# Mutating an antibody Fv against a bacterial VOC domain-containing protein

Our target is a bacterial VOC domain-containing protein: MSLPADATAIAFILTRDRAVSDAFYRDTLGLPFVVDDGFGAVFDLNCATLRVTHVPDHAAGGHPVLGWRVADIRATIVALKAKGVEMTVYPGMGQDGDGVWTSPDGKAQVAFFTDPDGNVLSLTQD

Our starting antibody, numbered sequentially along each chain, is: VH: QVQLQQSGPRLVRPSQTLSLTCAISGDSVNSEFQSWSWIRQSPSRGLEWLGRTLYHYEWKNDYAVSVKSRITVNPDTSRNQFTLQLNSVTPEDTALYYCARPLGSGLGGAGAFGYWGQGTLVTVSS VL: QSALTQPASVSGSPGQSITISCTGTSSDPVDYPLVSWYQQHPDKAPKVLLYEASKRPSGVSSRFSGSKSGNTASLTISGLQAEDQADYHCSSRQSDSHWVFGGGTKLTVL

Predicted complex (target, then binder):
């Protein structure tokens, strides 16, 4: 048997600095804090959990590691900007002035940002 | 199979330091995602968690508020054991002391103590 | 005073079901799923019956079940047997990663 049907997901975010990263996910993104279990900060991630864990030499990759589907990507970007979060602009991707990429058929909109360690996060409206 | 074997003196005079040792077999004191706790039990107060040590790139300790000023939990990787030191004891520290490890790793299993030492009844009396 | 409140004792006859409550406070809540239950026979260390409020470790009888509603967790023992006579403890892992325990409940099988 593979994964049980009732298994719940755990997402991991790695950080060089727990205090800075915890504050970003708790205060900037507004995720509910659950517990610090000594191995990580645990947050509620709507039907899943998020673990923010210290790795001393963590180096962020260039690809998204966690994303959210949102009903209104433009409103979400405005709210994030009010908290000091700017969308990442990638030269040549064809993003608009808000940093939003729209699929050729117009059905999907995607934007990217980073946490304090440079981990890439995403927003999707489809 | 994980086993915890306790040792240490059973009689301690008031104002002295209570010291107990917990030797580990079937696991390592620095195992990833495991923590090592001391718990005591008295007829009047029941079970009482005292503190723990764990390794996550560095050793981390956490102690119950009631004993925080007097307690130290020390790991010893070379002997694969961990110790309890409780300073300035009074007759109120008379209890059955246990070392313990959580049932498993992760949030849920780490919330329950699945492995216990045999217990050491320590009497604090002049 | 124990951080969590349990009845001091409970009794039942063989074959009956009994329930033991565990109620937290505002400072030591049980309203999160990190509640555990232990059985302790005389002169023995506690043994886990339930973790995460209702999950049974391997080897624990399905006669032991648990639930949580608000700030009260419950342990139910169905089909009561003589060997169930023991002390029962609840615990909760707090958000600061400290553990708190109830005062314990002595179960007598009549």
């Amino acid at each position: 048997m593979s994964l049980p049907a009732d298994a719940t997901a755990i997402a991991f975010i790695l950080t060089r600095d727990r205090a800075v990263s915890d504050a970003f996910y708790r205060d900037t993104l507004g995720l509910p804090f659950v517990v610090d279990d000594g191995f990580g900060a645990v947050f509620d991630l709507n039907c899943a959990t998020l673990r923010v864990t210290h790795v001393p030499d963590h180096a962020a990759g260039g690809h998204p590691v966690l994303g959210w589907r949102v009903a209104d990507i433009r409103a979400t970007i405005v709210a994030l900007k009010a908290k000091g979060v700017e969308m990442t602009v990638y030269p040549g991707m064809g993003q608009d002035g808000d940093g939003v990429w729209t699929s050729p058929d117009g059905k999907a909109q995607v934007a990217f940002f980073t946490d304090p360690d440079g981990n890439v996060l995403s927003l999707t409206q489809d | 199979q994980v086993q915890l074997q306790q040792s240490g003196p059973r009689l301690v005079r008031p104002s002295q330091t209570l010291s107990l040792t917990c030797a580990i077999s079937g696991d390592s004191v620095n195992s990833e995602f495991q923590s090592w706790s001391w718990i005591r039990q008295s007829p009047s107060r029941g079970l009482e968690w005292l503190g723990r040590t764990l390794y996550h790139y560095e050793w981390k300790n956490d102690y119950a508020v009631s004993v925080k000023s007097r307690i130290t939990v020390n790991p010893d990787t070379s002997r694969n054991q961990f110790t309890l030191q409780l300073n300035s004891v009074t007759p109120e520290d008379t209890a059955l002391y246990y070392c313990a490890r959580p049932l498993g790793s992760g949030l849920g299993g780490a919330g329950a103590f699945g492995y216990w030492g045999q217990g050491t009844l320590v009497t604090v009396s002049s | 005073q124990s951080a969590l409140t349990q009845p001091a004792s409970v009794s039942g006859s063989p074959g009956q079901s009994i329930t033991i409550s565990c109620t937290g406070t505002s400072s030591d809540p049980v309203d999160y799923p990190l509640v555990s239950w232990y059985q302790q026979h005389p002169d023995k260390a506690p043994k886990v019956l339930l973790y995460e409020a209702s999950k049974r470790p391997s080897g624990v009888s399905s006669r032991f079940s648990g639930s949580k509603s608000g700030n009260t967790a419950s342990l139910t023992i169905s089909g009561l047997q003589a060997e169930d006579q023991a002390d029962y403890h609840c615990s909760s892992r707090q958000s600061d990663s400290h553990w708190v325990f109830g005062g314990g409940t002595k179960l007598t099988v009549l």

Everything we say about binding comes from computed structures and outcomes, with nothing measured.

## 1. H:Tyr55 and H:Gly111

We begin with H:p.Tyr55Leu and H:p.Gly111Tyr, and this mutant ranks higher than the start. (H: and L: mark the antibody's heavy and light chains; unprefixed residues are the target's.) Position H:55, in CDR-H2, only grazes Phe39 with either side chain. In CDR-H3, the glycine has no lasting contact, whereas H:Tyr111 lies against Val35 and Asp37 and hydrogen-bonds to the latter. H:Arg52 also gains a hydrogen bond to the Asp37 backbone.

The ring plausibly fills empty space, but we cannot separate the two mutations. Both carry forward into the parent, our running best.

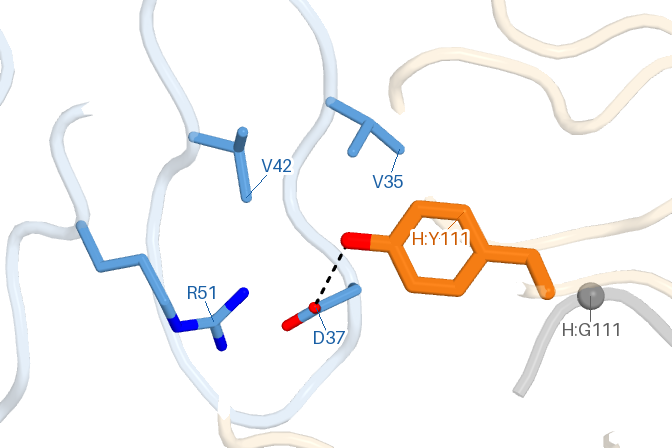
H:p.Gly111Tyr is shown with the old residue gray, the new one orange, and target Val35, Asp37, Val42 and Arg51 blue. Throughout, dashed lines are the polar contacts of just the one model drawn; some don't hold up in repeat predictions, and the text doesn't count them.

## 2. H:Lys60

Next comes H:p.Lys60Tyr, a large predicted loss. In the parent, this CDR-H2 lysine hydrogen-bonds to the backbone of Gly38, in a target loop. The mutant cannot be placed reliably, so we can only infer that a slender, flexible amine suits this spot better than a stiff ring.

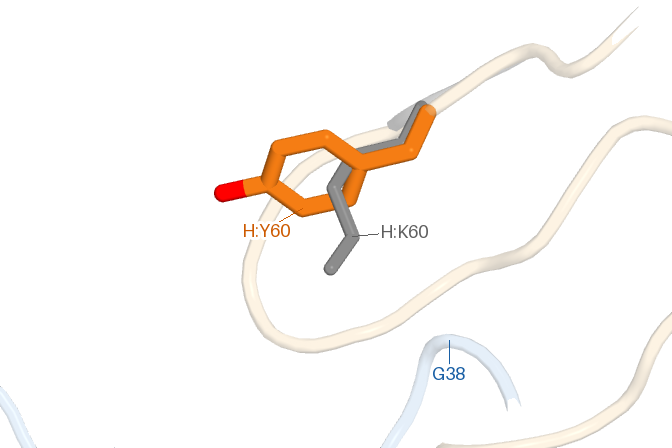
H:p.Lys60Tyr is overlaid on the parent's pose beside target Gly38.

## 3. H:Tyr57

Staying in CDR-H2, H:p.Tyr57Met is predicted to be harmless. Tyrosine rests on Pro56, and methionine reaches both Pro56 and His54, while L:Ser95 loses its contact with target Phe33. A flexible nonpolar chain can apparently stand in for the ring. With no advantage, the parent stays.

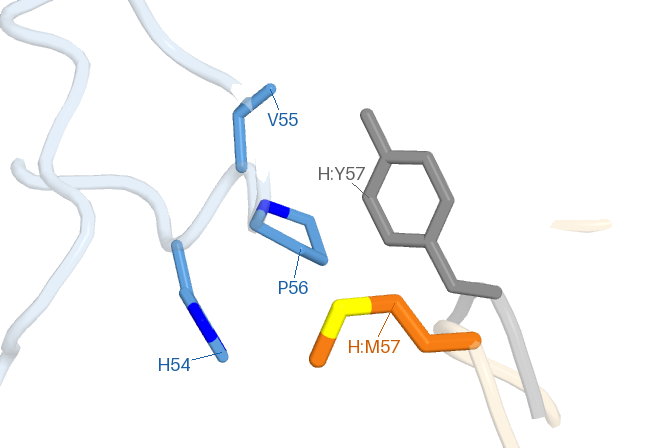
H:p.Tyr57Met appears with target His54, Val55 and Pro56.

## 4. L:Val30

On the light chain, L:p.Val30Leu ranks about level with the parent. Neither side chain at this CDR-L1 position keeps contact with the target, so the extra carbon presumably has nothing to work with. Valine remains.

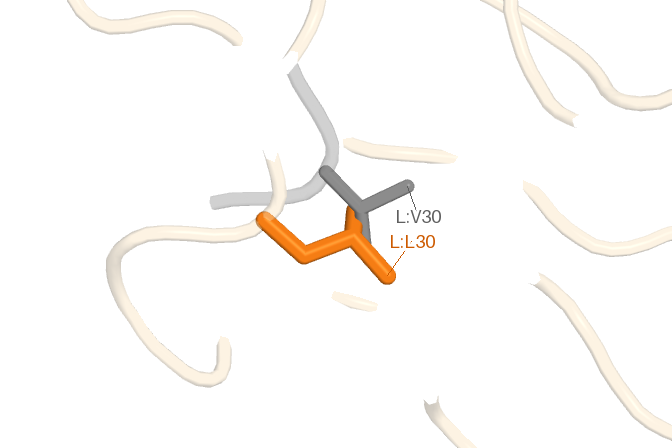
L:p.Val30Leu has no target residue near enough to draw.

## 5. H:His56

H:p.His56Asn is computed to be neutral. The CDR-H2 histidine sits against Phe39; asparagine preserves that contact and hydrogen-bonds to the Gly38 backbone. Either compact polar side chain seems to suit this loop, and we retain histidine.

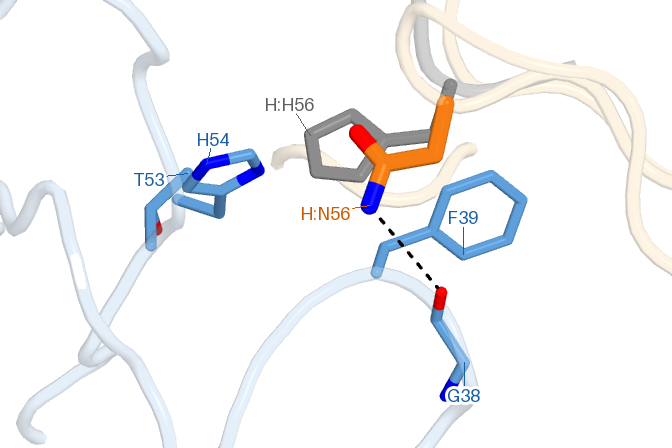
H:p.His56Asn is drawn among target Gly38, Phe39, Thr53 and His54.

## 6. H:Tyr57

Now take H:p.Tyr57Leu, which ranks far lower than the parent. Tyrosine leans on Pro56, but leucine yields no trustworthy model of the complex. Remember that methionine is tolerated here, so losing the ring cannot be the whole story. Leucine's shorter, branched shape may fit poorly, although the contacts do not settle it.

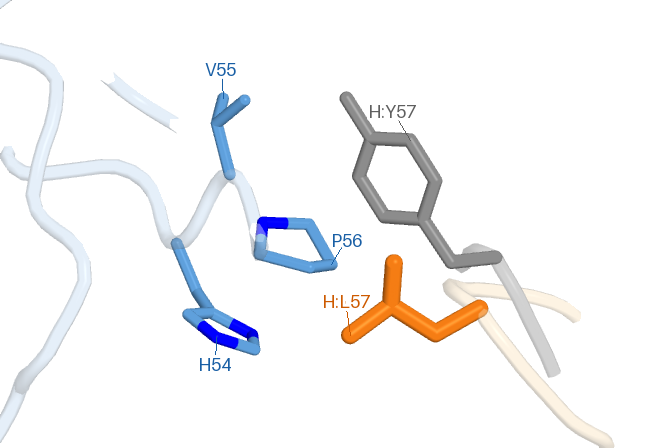
H:p.Tyr57Leu is superimposed on the parent's pose near target His54, Val55 and Pro56.

## 7. L:Arg93

In CDR-L3, L:p.Arg93Leu is computed to be favorable. Arginine lies against Asp37 and hydrogen-bonds to its backbone. Leucine instead meets Val35, on a target strand. Meanwhile, H:Tyr111 loses its contact with Val35, and L:Ser95 its contact with target Phe33. Matching a nonpolar side chain to a valine may be worth more than the bond given up. This mutant becomes the parent.

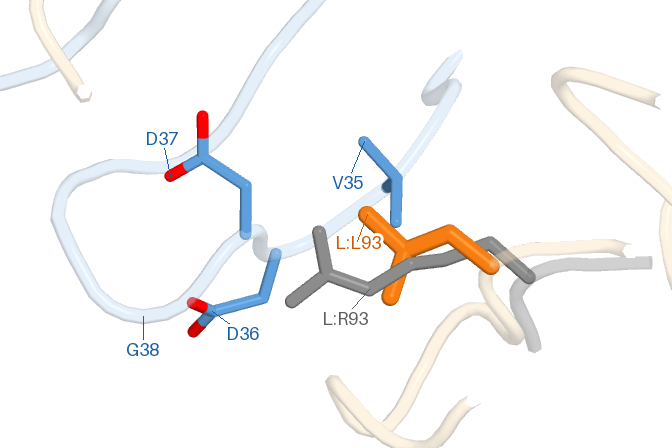
L:p.Arg93Leu is shown alongside target Val35 through Gly38.

## 8. H:Leu54 and H:Leu107

Together, H:p.Leu54Glu and H:p.Leu107Glu are expected to hurt badly. H:Leu54, in CDR-H2, covers Gly38 and Phe39, while H:Leu107, in CDR-H3, brushes Ile10, Phe12 and Arg51. With two glutamates, no dependable arrangement emerges. Burying charge against these mostly nonpolar surfaces is probably costly, even with Arg51 nearby, but we cannot blame either mutation alone.

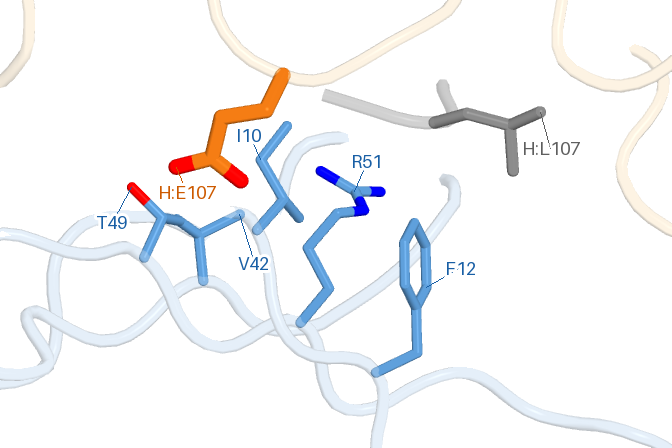
H:p.Leu107Glu is laid onto the parent's pose by target Ile10, Phe12, Val42, Thr49 and Arg51.

## 9. L:Gln94

L:p.Gln94Glu is expected to make little difference. This CDR-L3 glutamine only skims Val35, and glutamate only skims Val35 and Asp36. The charge is probably too peripheral to matter, and the parent is unchanged.

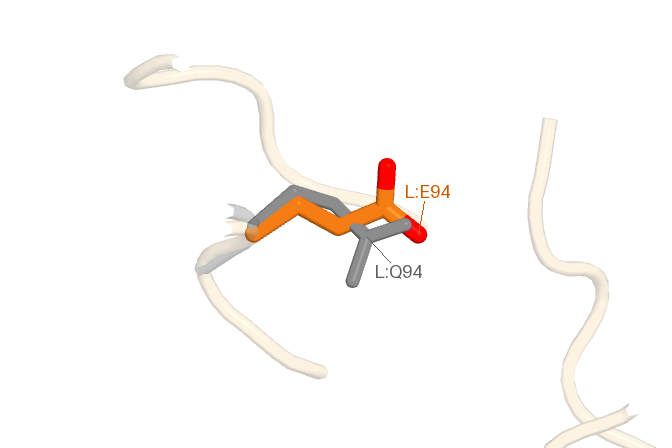
L:p.Gln94Glu appears with no target residue within drawing range.

## 10. H:Gln34 and H:Arg52

The pair H:p.Gln34Arg and H:p.Arg52Val is predicted to be very harmful. Position H:34, in CDR-H1, grazes Phe39 before and after. In CDR-H2, H:Arg52 hydrogen-bonds to the Asp37 backbone, whereas valine holds no contact. The antibody shifts, and L:Ser97 loses its bond to the Gly38 backbone. We might suspect that H:Arg52 anchors this loop, though the mutant does not isolate it.

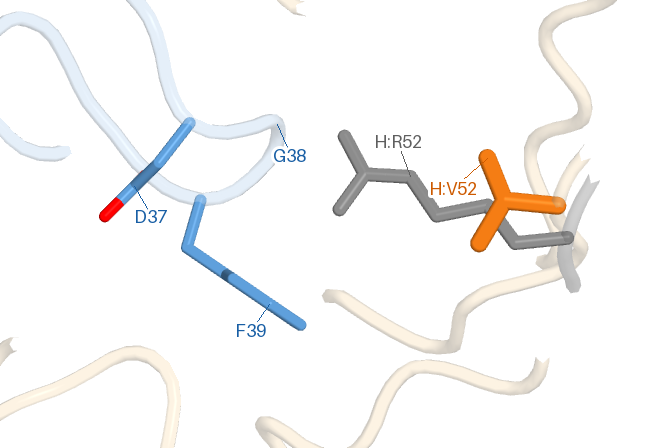
H:p.Arg52Val is drawn with target Asp37, Gly38 and Phe39.

## 11. H:Gln34 and H:His56

Combining H:p.Gln34Leu with H:p.His56Val gives a large predicted loss. In the current parent, the glutamine hardly reaches Phe39, while H:His56 contacts Phe39 and His54 and hydrogen-bonds to the His54 backbone. The mutant's placement is uncertain. Unlike histidine or the tolerated asparagine, valine has no side-chain hydrogen bond to offer. That could explain the result, but H:Leu34 may contribute too.

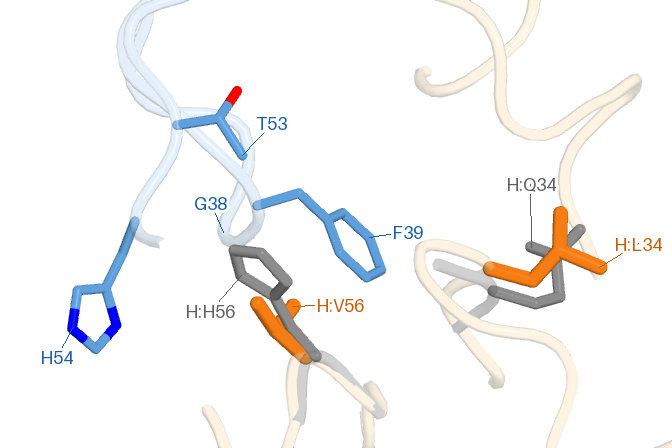
H:p.His56Val and H:p.Gln34Leu are overlaid on the parent's pose with target Gly38, Phe39, Thr53 and His54.

## 12. H:Tyr111 and L:Ser97

The mutant with H:p.Tyr111Lys and L:p.Ser97Asn is computed to be strongly unfavorable. The tyrosine rests on Asp37 and hydrogen-bonds to it and to Arg51; lysine engages neither, despite its charge complementing Asp37. The CDR-L3 serine bonds to the backbone of Asp36 and Gly38, while asparagine merely lies against Asp36 and Asp37.

H:Arg52 also loses its Asp37 bond, and L:Leu34 its contact with Val34. A network around the loop seems to unravel, through either mutation or both.

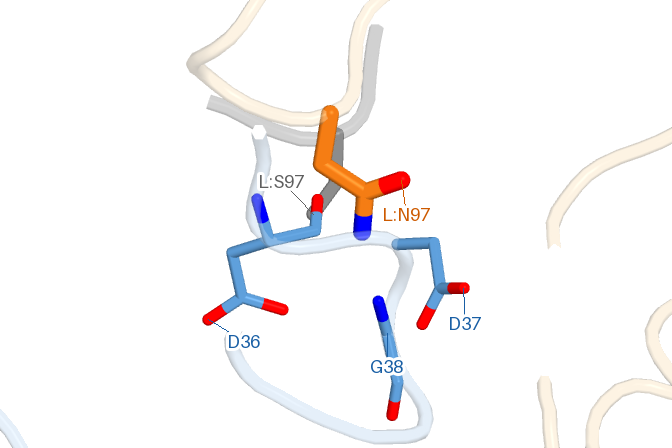
L:p.Ser97Asn is shown beside target Asp36, Asp37 and Gly38.

## 13. L:Ser95

L:p.Ser95Glu is predicted to be harmless, without being helpful. This CDR-L3 serine pairs with Asp36 through a backbone-to-backbone hydrogen bond. Glutamate keeps it and adds contact with target Phe33. The main chain probably does the essential work here, and the parent stands.

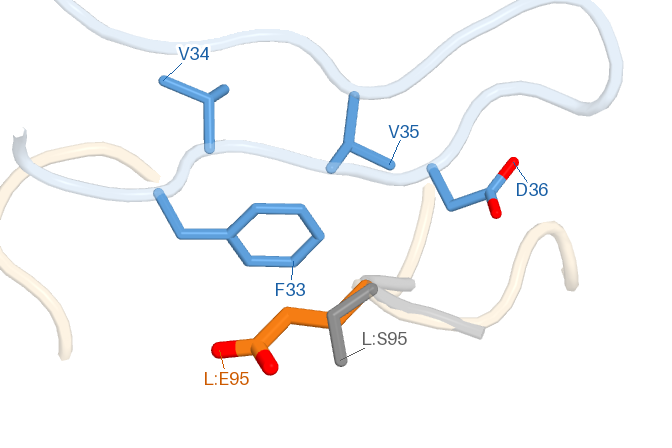
L:p.Ser95Glu appears next to target Phe33 through Asp36.

## 14. H:Phe33 and L:Ser95

With H:p.Phe33Tyr and L:p.Ser95Arg, the ranking stays about the same. In CDR-H1, either ring sits against Phe39, so the hydroxyl appears to be accommodated. L:Arg95 behaves like the glutamate, touching target Phe33 and preserving the Asp36 bond despite its opposite charge. Neither mutation is kept.

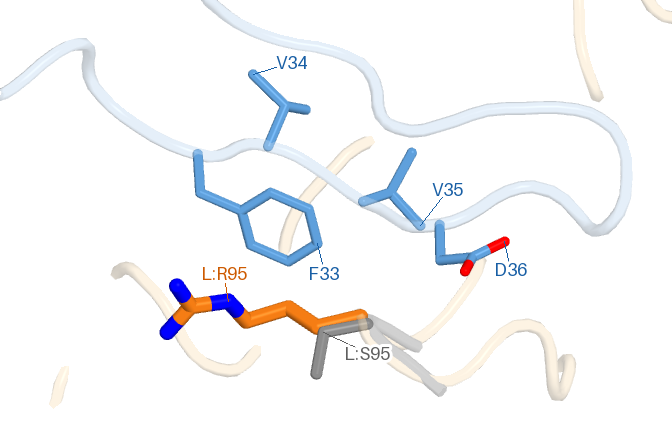
L:p.Ser95Arg is drawn with target Phe33 through Asp36.

## 15. L:Pro33 and L:Ser95

Pairing L:p.Pro33Arg with L:p.Ser95Lys gives a predicted gain. The CDR-L1 proline only brushes Val34, whereas arginine lies along Val34 and Asp44 and forms a salt bridge with that aspartate. L:Lys95 retains serine's Asp36 bond, rests on target Phe33 and hydrogen-bonds to its backbone.

Since the other L:95 mutants are neutral, the salt bridge is a tempting explanation. But lysine adds a bond of its own, so the credit stays with the pair. Both carry forward.

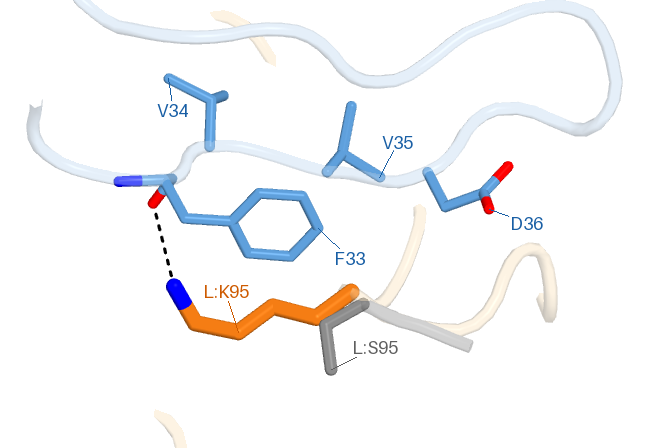
L:p.Ser95Lys is shown alongside target Phe33 through Asp36.

## What this target wants

That mutant is our best overall and ranks far higher than the start. It carries H:p.Tyr55Leu, H:p.Gly111Tyr, L:p.Pro33Arg, L:p.Arg93Leu and L:p.Ser95Lys, and its interface is predicted with confidence.

Here is its sequence: VH: QVQLQQSGPRLVRPSQTLSLTCAISGDSVNSEFQSWSWIRQSPSRGLEWLGRTLLHYEWKNDYAVSVKSRITVNPDTSRNQFTLQLNSVTPEDTALYYCARPLGSGLGGAYAFGYWGQGTLVTVSS VL: QSALTQPASVSGSPGQSITISCTGTSSDPVDYRLVSWYQQHPDKAPKVLLYEASKRPSGVSSRFSGSKSGNTASLTISGLQAEDQADYHCSSLQKDSHWVFGGGTKLTVL

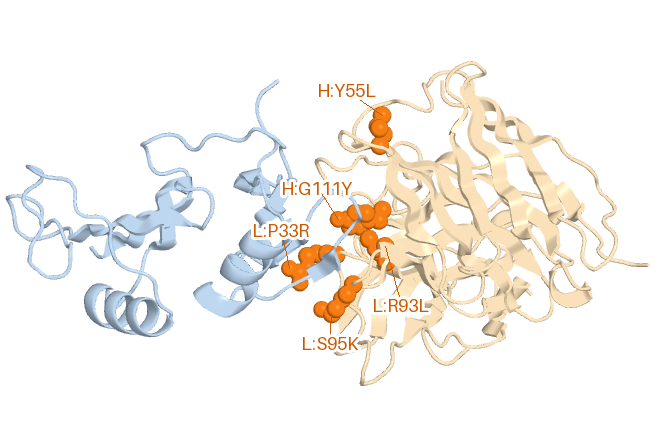
The whole complex shows the target in pale blue, the antibody in pale orange, and side chains changed from the start as orange spheres.

The predictions favor hydrogen bonds to the target's backbone from Asp36 to Gly38, supplied by long, basic H:Arg52 and H:Lys60, small L:Ser97 and the main chain of L:95. Around these, they favor nonpolar cover: an aromatic at H:33 and leucine at H:54 for Phe39, and leucines at L:34 and L:93 for Val34 and Val35.

They also favor tyrosine at H:111 against Asp37, histidine or asparagine at H:56, and tyrosine or methionine at H:57 against Pro56. Arginine at L:33, reaching Asp44, is expected to help when paired with lysine at L:95.

What should we avoid? The predictions argue against tyrosine at H:60 and leucine at H:57. More tentatively, because the evidence comes from paired mutations, they disfavor acids on the nonpolar patches and replacements that strip hydrogen bonds from H:52, H:56, H:111 or L:97.